How do you cover an oily patch that is ringed with charges? This site on the medium/long-chain acyl-CoA thioesterase YigI, from Alphaproteobacteria, sets methionine, isoleucine, leucine and tryptophan among lysines, arginines and glutamates. A binder must bury the first group while leaving the second with water or suitable partners.

The target sequence: MSESEENPVTWKEMKIGGFVDHIGPLLAKRNNPGSGSDWRYGLKCKLHHANPLGIIHGGVITSLIDHAIALVAWEAADRQPVVTVQVDTKFLAAAKIGDLVEVQASLVHLTRSIIFLDAEVTVGGNPIANASAVMKVVGKKGEISNAG

The starting 93-residue minibinder: GLILELVVTEEETGYEITLRFRVPDPGDREAISRVRALFFALAVDFNRIFVDGLPPAEIRRRLRRLARAFRRAARALAREFGLTQRLRLRRRR

The predicted pose of the binder on its target:
């Protein structure tokens, strides 16, 4: 596919099923080759992600943020199931068809069952959104039913 | 009983993974949830094998490790839920 040739060999599609693939495909790469679990996620924006003016729907951006945050939280929780409690998103600039939207999610704080994370969203290195999030580990006392 | 199946197929254009399961009681939400969590982890690990541009021999080694991890996890689920059914693990080329 021509997109893979335009993105260096480090960006690859992750087909993991469900809603992620429906919005996707979700792209992934390591921030630093050989660093282990230091992952960055992305989405190549296409026609079906946009409104009639070619501007990417905010819901697409928030979905990508949630995907990235959930994967980072899941890894931090020793791969226990997690659910979204809250995601606060600030939209700073528009993304357009053809843009590669990149998300870097970072662990802020981890308790026994609550995970705090931040996410930064860029296109070509320019900020287009940021978010703060709270996730909960499901396998602990007081399991939360599906929030998403 | 519980049947868990992993198939990894080597094609000319790449590798494909198929994950299937059957739960004897479709109302057993705990068993379904645990299997889905296993499949999600396997899907993530499968996809990550291909991110680093590894040579084919290394890809095959990592796929073998993935299959072994699946076998261990599938057996653990069978024990935890007290199931008497045979687990099926298949690999194709």
């Amino acid at each position: 596919m021509s997109e893979s040739e335009e993105n260096p060999v480090t960006w690859k599609e992750m087909k993991i099923g469900g809603f992620v693939d429906h919005i996707g495909p979700l792209l992934a790469k390591r921030n630093n080759p050989g660093s282990g679990s230091d992952w960055r996620y992305g989405l190549k924006c296409k026609l079906h992600h946009a409104n009639p003016l070619g501007i990417i729907h905010g819901g697409v951006i928030t979905s990508l943020i949630d995907h990235a945050i959930a994967l980072v939280a899941w890894e931090a929780a020793d791969r226990q199931p997690v659910v979204t409690v809250q995601v606060d998103t600030k939209f700073l600039a528009a993304a357009k068809i053809g843009d590669l939207v990149e998300v870097q999610a970072s662990l802020v704080h981890l308790t026994r069952s609550i995970i705090f994370l931040d996410a930064e969203v860029t296109v070509g290195g320019n900020p287009i959104a940021n978010a703060s999030a709270v996730m909960k580990v499901v396998g602990k006392k007081g399991e939360i039913s599906n929030a998403g | 009983g519980l049947i868990l199946e992993l198939v990894v197929t080597e094609e000319e254009t790449g590798y494909e993974i198929t994950l299937r399961f059957r739960v004897p009681d479709p109302g057993d939400r705990e068993a379904i949830s645990r299997v889905r969590a296993l499949f999600f982890a396997l899907a993530v690990d499968f996809n990550r094998i291909f991110v680093d541009g590894l040579p084919p021999a290394e890809i095959r080694r990592r796929l073998r490790r993935l299959a072994r991890a699946f076998r261990r996890a599938a057996r653990a689920l069978a024990r935890e839920f007290g199931l008497t059914q045979r687990l099926r693990l298949r690999r194709r080329r």

All structures and binding outcomes here come from computational prediction, not measurement.

The binder docks through its first helix. Its Phe40, Ala41, Ala43 and Val44 cover the patch formed by target Met14, Ile16, Leu71 and Trp74, while its Asp45, Arg48 and Asp52 meet the surrounding charges. Each round applies one or two swaps to the incumbent, the best design so far.

Round 1 tries Phe40Tyr + Val44Ile, and the predicted effect is strongly negative. Binder Phe40 normally rests against target Ile16, Leu71 and Trp74, and binder Val44 against target Met14 and Trp74. The variant cannot be placed reliably; an extra hydroxyl or methyl may crowd this patch.

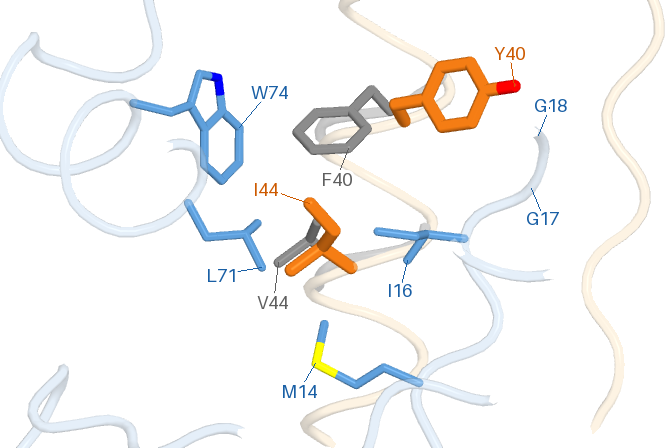
Phe40Tyr + Val44Ile overlaid on the earlier pose near target Met14, Ile16, Leu71 and Trp74, with old side chains gray, new ones orange and target residues blue. In every panel, a dashed line is a polar contact in that particular model; only those that persist from model to model count as bonds in the text.

In round 2, Phe40Ile + Asp52Asn is expected to give a much weaker binder. One swap takes the aromatic ring off the oily patch, and the other removes the charge that pairs with target Arg30. Either could explain why no convincing complex emerges.

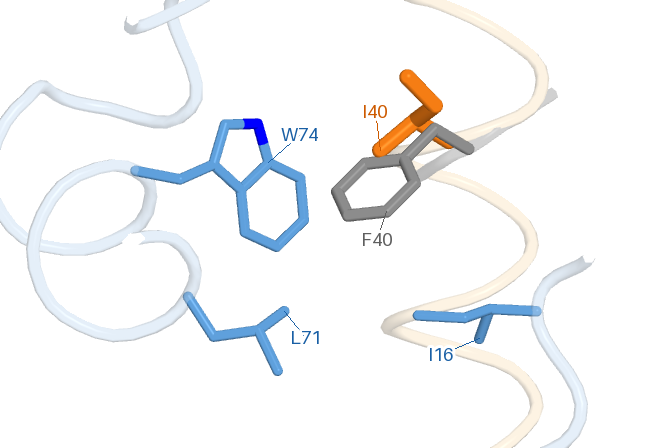
Phe40Ile on the earlier pose, beside target Ile16, Leu71 and Trp74.

Round 3 makes Glu11Asp, which is inferior by the score. This binder loop residue has no persistent contact in the incumbent, yet shortening it leaves the docking uncertain. The contacts do not explain why.

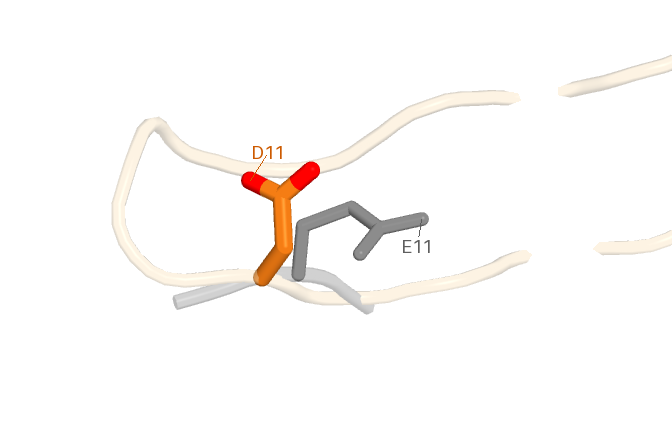
Glu11Asp on the earlier pose, with no target residue close enough to draw.

Arg48Met + Asp52Tyr, in round 4, is predicted to be highly deleterious. Binder Arg48 lies against target Trp39, hydrogen-bonds to Tyr41 and forms a salt bridge with Glu75, despite the nearby positive charge of target Arg79. Methionine could imitate only the packing, and tyrosine gives up the salt bridge to target Arg30. Those losses plausibly leave the variant without its defined position.

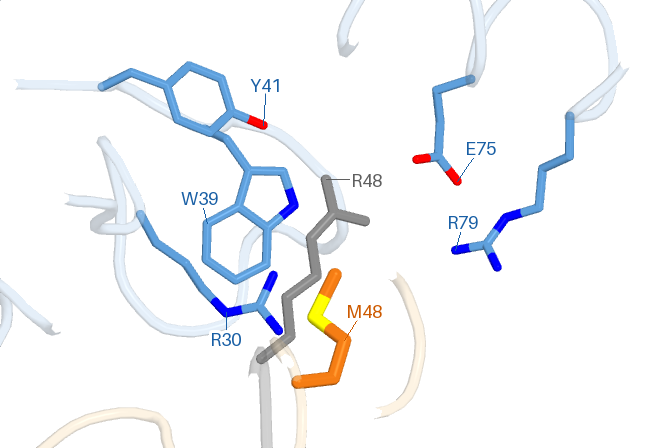
Arg48Met on the earlier pose, among target Arg30, Trp39, Tyr41, Glu75 and Arg79.

Round 5 brings Asp45Leu + Phe50Asp, far inferior by the score. Leucine cannot replace the salt bridge from binder Asp45 to target Arg79, whereas binder Phe50 only grazes target Lys12. The lost bridge is the more obvious suspect, but paired swaps and an unreliable pose leave that open.

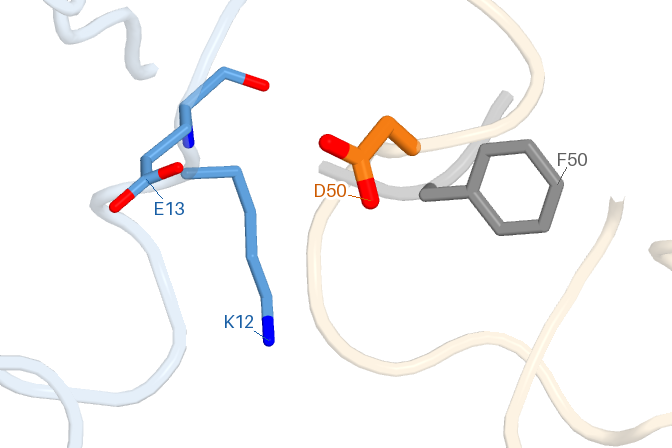
Phe50Asp on the earlier pose, near target Lys12 and Glu13.

For Val44Leu + Phe50Ala in round 6, the predicted effect is sharply negative. No trustworthy arrangement appears. Leucine may fit poorly where valine meets target Met14 and Trp74, or losing the ring at position 50 may unsettle the binder itself.

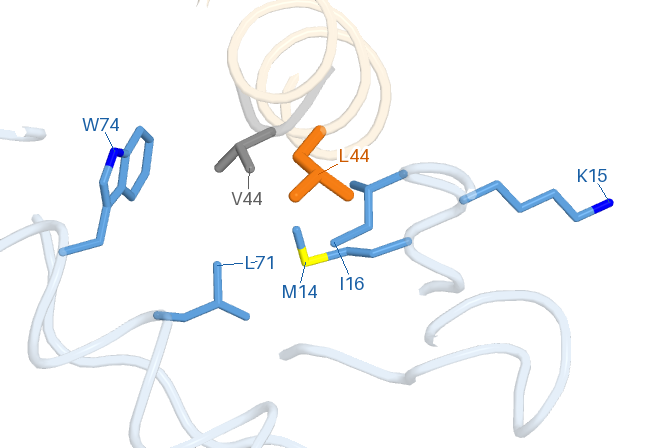
Val44Leu on the earlier pose, facing target Met14, Ile16, Leu71 and Trp74.

Round 7 tries Leu6Arg + Arg60Glu, which is predicted to be highly beneficial and becomes the incumbent. On the binder's first strand, Leu6 makes no lasting contact, but arginine reaches the backbone of target Lys15 and Ile16 and donates hydrogen bonds. Binder Glu12 also gains a salt bridge to target Lys12. Position 60, on the second helix, has no steady partner before or after. Neither swap can be credited alone.

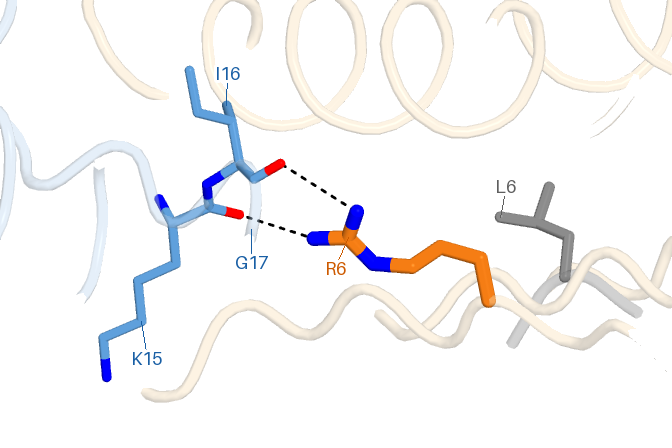
Leu6Arg beside target Lys15, Ile16 and Gly17, with the old binder overlaid on the new pose.

In round 8, Arg6Leu + Leu89Phe is predicted to be roughly neutral. The backbone hydrogen bonds disappear, position 89 on the third strand stays unengaged, and binder Phe50 settles against target Lys12. This suggests that Arg6 is dispensable: Glu60 may matter indirectly, or Phe89 may compensate. The incumbent keeps Arg6 and Leu89.

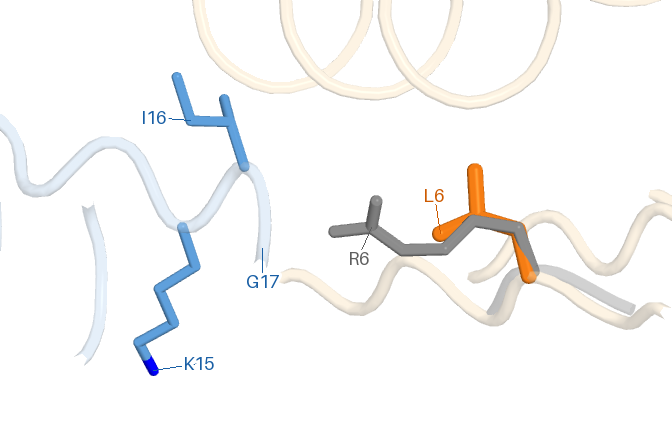
Arg6Leu next to target Lys15, Ile16 and Gly17.

Round 9 makes Phe40Asp alone, and the result is expected to be a weaker binder. The ring's contacts with target Ile16, Leu71 and Trp74 vanish, with nothing stable in their place. A short carboxylate that prefers water is probably a poor match for this greasy surface.

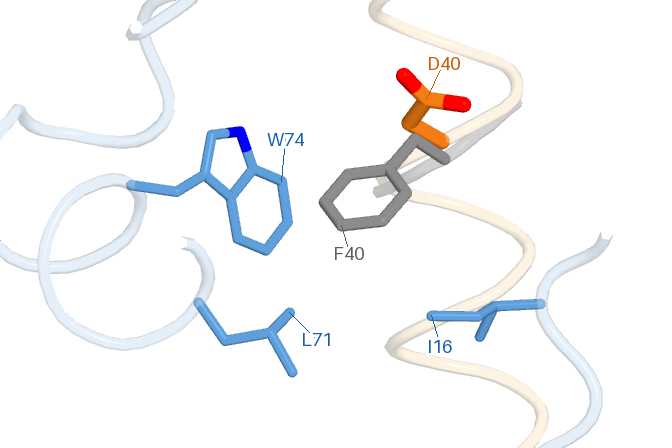
Phe40Asp opposite target Ile16, Leu71 and Trp74.

Glu80Lys, in round 10, is about level by the score and is not kept. Neither side chain holds on to the target from this spot on the second helix, which may be why reversing the charge matters little.

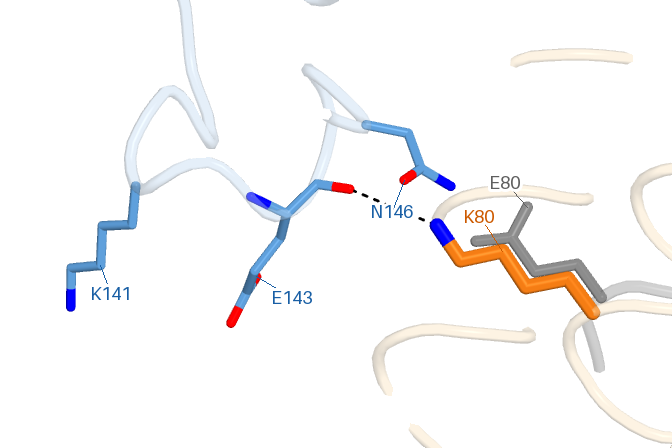
Glu80Lys with target Lys141, Glu143 and Asn146.

Round 11 brings Asn47Phe, and the predicted effect is positive. In the incumbent, this first-helix asparagine leans on target Met14, without the hydrogen bond to the target Lys15 backbone seen at the start. Phenylalanine packs against both residues, probably extending the nonpolar interface at little polar cost. It joins Arg6 and Glu60 in the new incumbent.

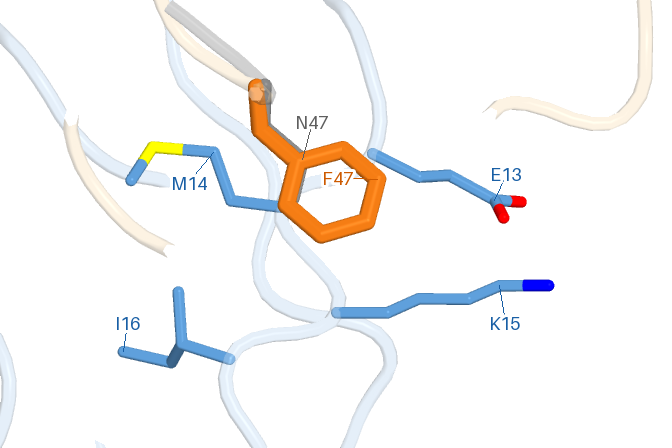
Asn47Phe alongside target Glu13, Met14, Lys15 and Ile16.

In round 12, Phe40His + Phe47Asp is predicted to be severely deleterious. The rings covering target Ile16, Leu71 and Trp74 on one side and Met14 and Lys15 on the other both give way to more polar groups. The docking becomes uncertain, consistent with lost hydrophobic burial, though each swap's share is unknown.

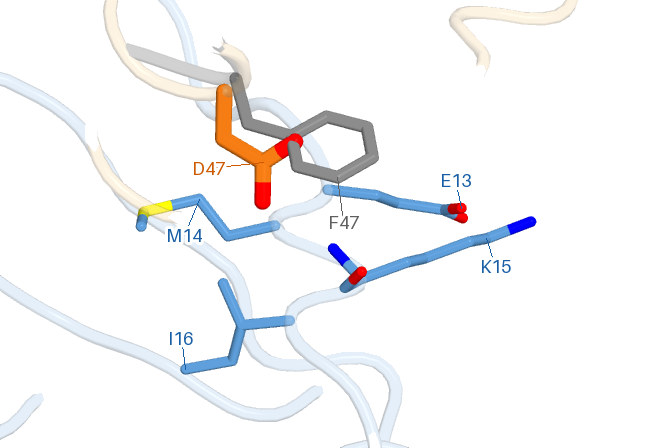
Phe47Asp on the earlier pose, near target Met14, Lys15 and Ile16.

Round 13 tries Asp45Glu + Phe47Trp, which is far inferior by the score. Glutamate keeps the salt bridge to target Arg79, tryptophan adds target Lys12 to its neighbors Met14 and Lys15, and binder Val44 now reaches target Leu71. These contacts do not account for the drop, although the larger side chains might introduce strain.

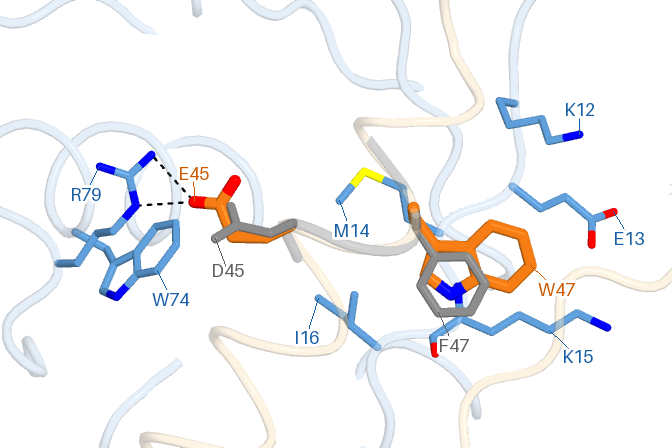
Asp45Glu + Phe47Trp among target Lys12, Met14, Lys15, Trp74 and Arg79.

With Glu30Ala in round 14, the predicted effect is negligible, and the incumbent stands. Trimming this first-helix glutamate removes its packing against target Lys141, so that contact appears to contribute little.

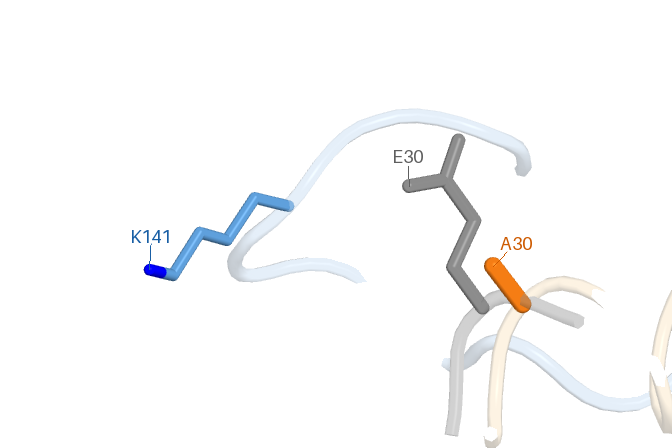
Glu30Ala beside target Lys141.

Round 15 makes Arg6Asn + Arg48Gln, expected to be a much weaker binder. Asparagine has less reach toward the backbone of target Lys15 and Ile16. Glutamine lacks the charge that pairs with target Glu75, and may fall short of Met14, Trp39 and Tyr41. No dependable pose remains. Round 8 makes position 48 the likelier cause, without proving it.

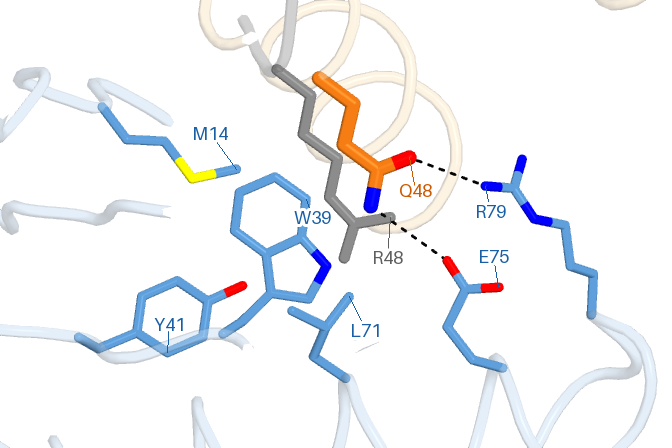
Arg48Gln amid target Met14, Trp39, Tyr41, Glu75 and Arg79.

For Asp45Tyr in round 16, the predicted effect is strongly negative. Tyrosine trades the salt bridge to target Arg79 for packing against target Leu71, Trp74 and Arg79 and a hydrogen bond to Glu75. The binder shifts: its Phe40 leaves target Trp74 and picks up Val20 and His67, its Arg6 loses the target Lys15 backbone, and its Glu10 replaces Glu12 in pairing with target Lys12. The bulky ring seems to gain contacts by displacing a better arrangement.

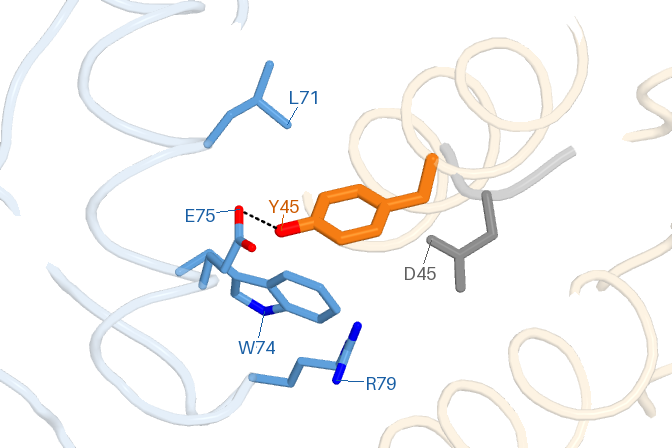
Asp45Tyr against target Leu71, Trp74, Glu75 and Arg79.

The best design overall carries Leu6Arg + Asn47Phe + Arg60Glu. It is far superior to the start by the score, and its confidently modelled interface includes salt bridges from binder Glu11 and Glu12 to target Lys15 and Lys12, respectively.

Its sequence: GLILERVVTEEETGYEITLRFRVPDPGDREAISRVRALFFALAVDFFRIFVDGLPPAEIERRLRRLARAFRRAARALAREFGLTQRLRLRRRR

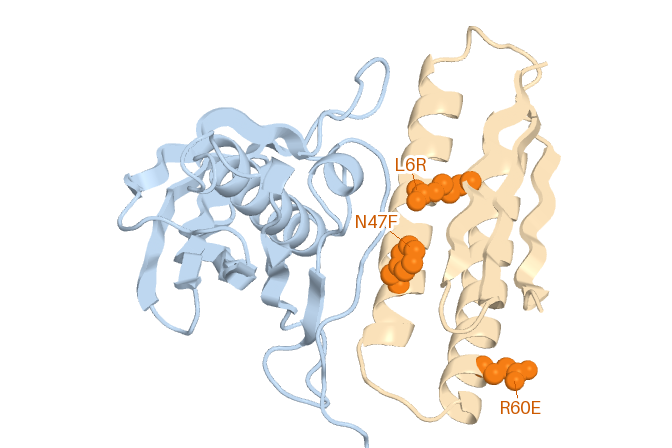
The final complex, with the target pale blue, the binder pale orange and the side chains from Leu6Arg + Asn47Phe + Arg60Glu as orange spheres.

For this target, the predictions favor a helix with a closely fitted nonpolar face: phenylalanine at binder position 40 over target Ile16, Leu71 and Trp74, another at 47 over target Met14 and Lys15, and a compact valine at 44. Around it they favor matched charges, with binder Asp45, Arg48 and Asp52 facing target Arg79, Glu75 and Arg30. The evidence for positions 44, 48 and 52 comes only from paired swaps, as does the case for keeping Arg6 and Glu60 together. They disfavor shortening binder Glu11, putting polar groups on the oily patch, removing the rim's salt bridges and enlarging side chains that already fit, even when the bulk adds contacts.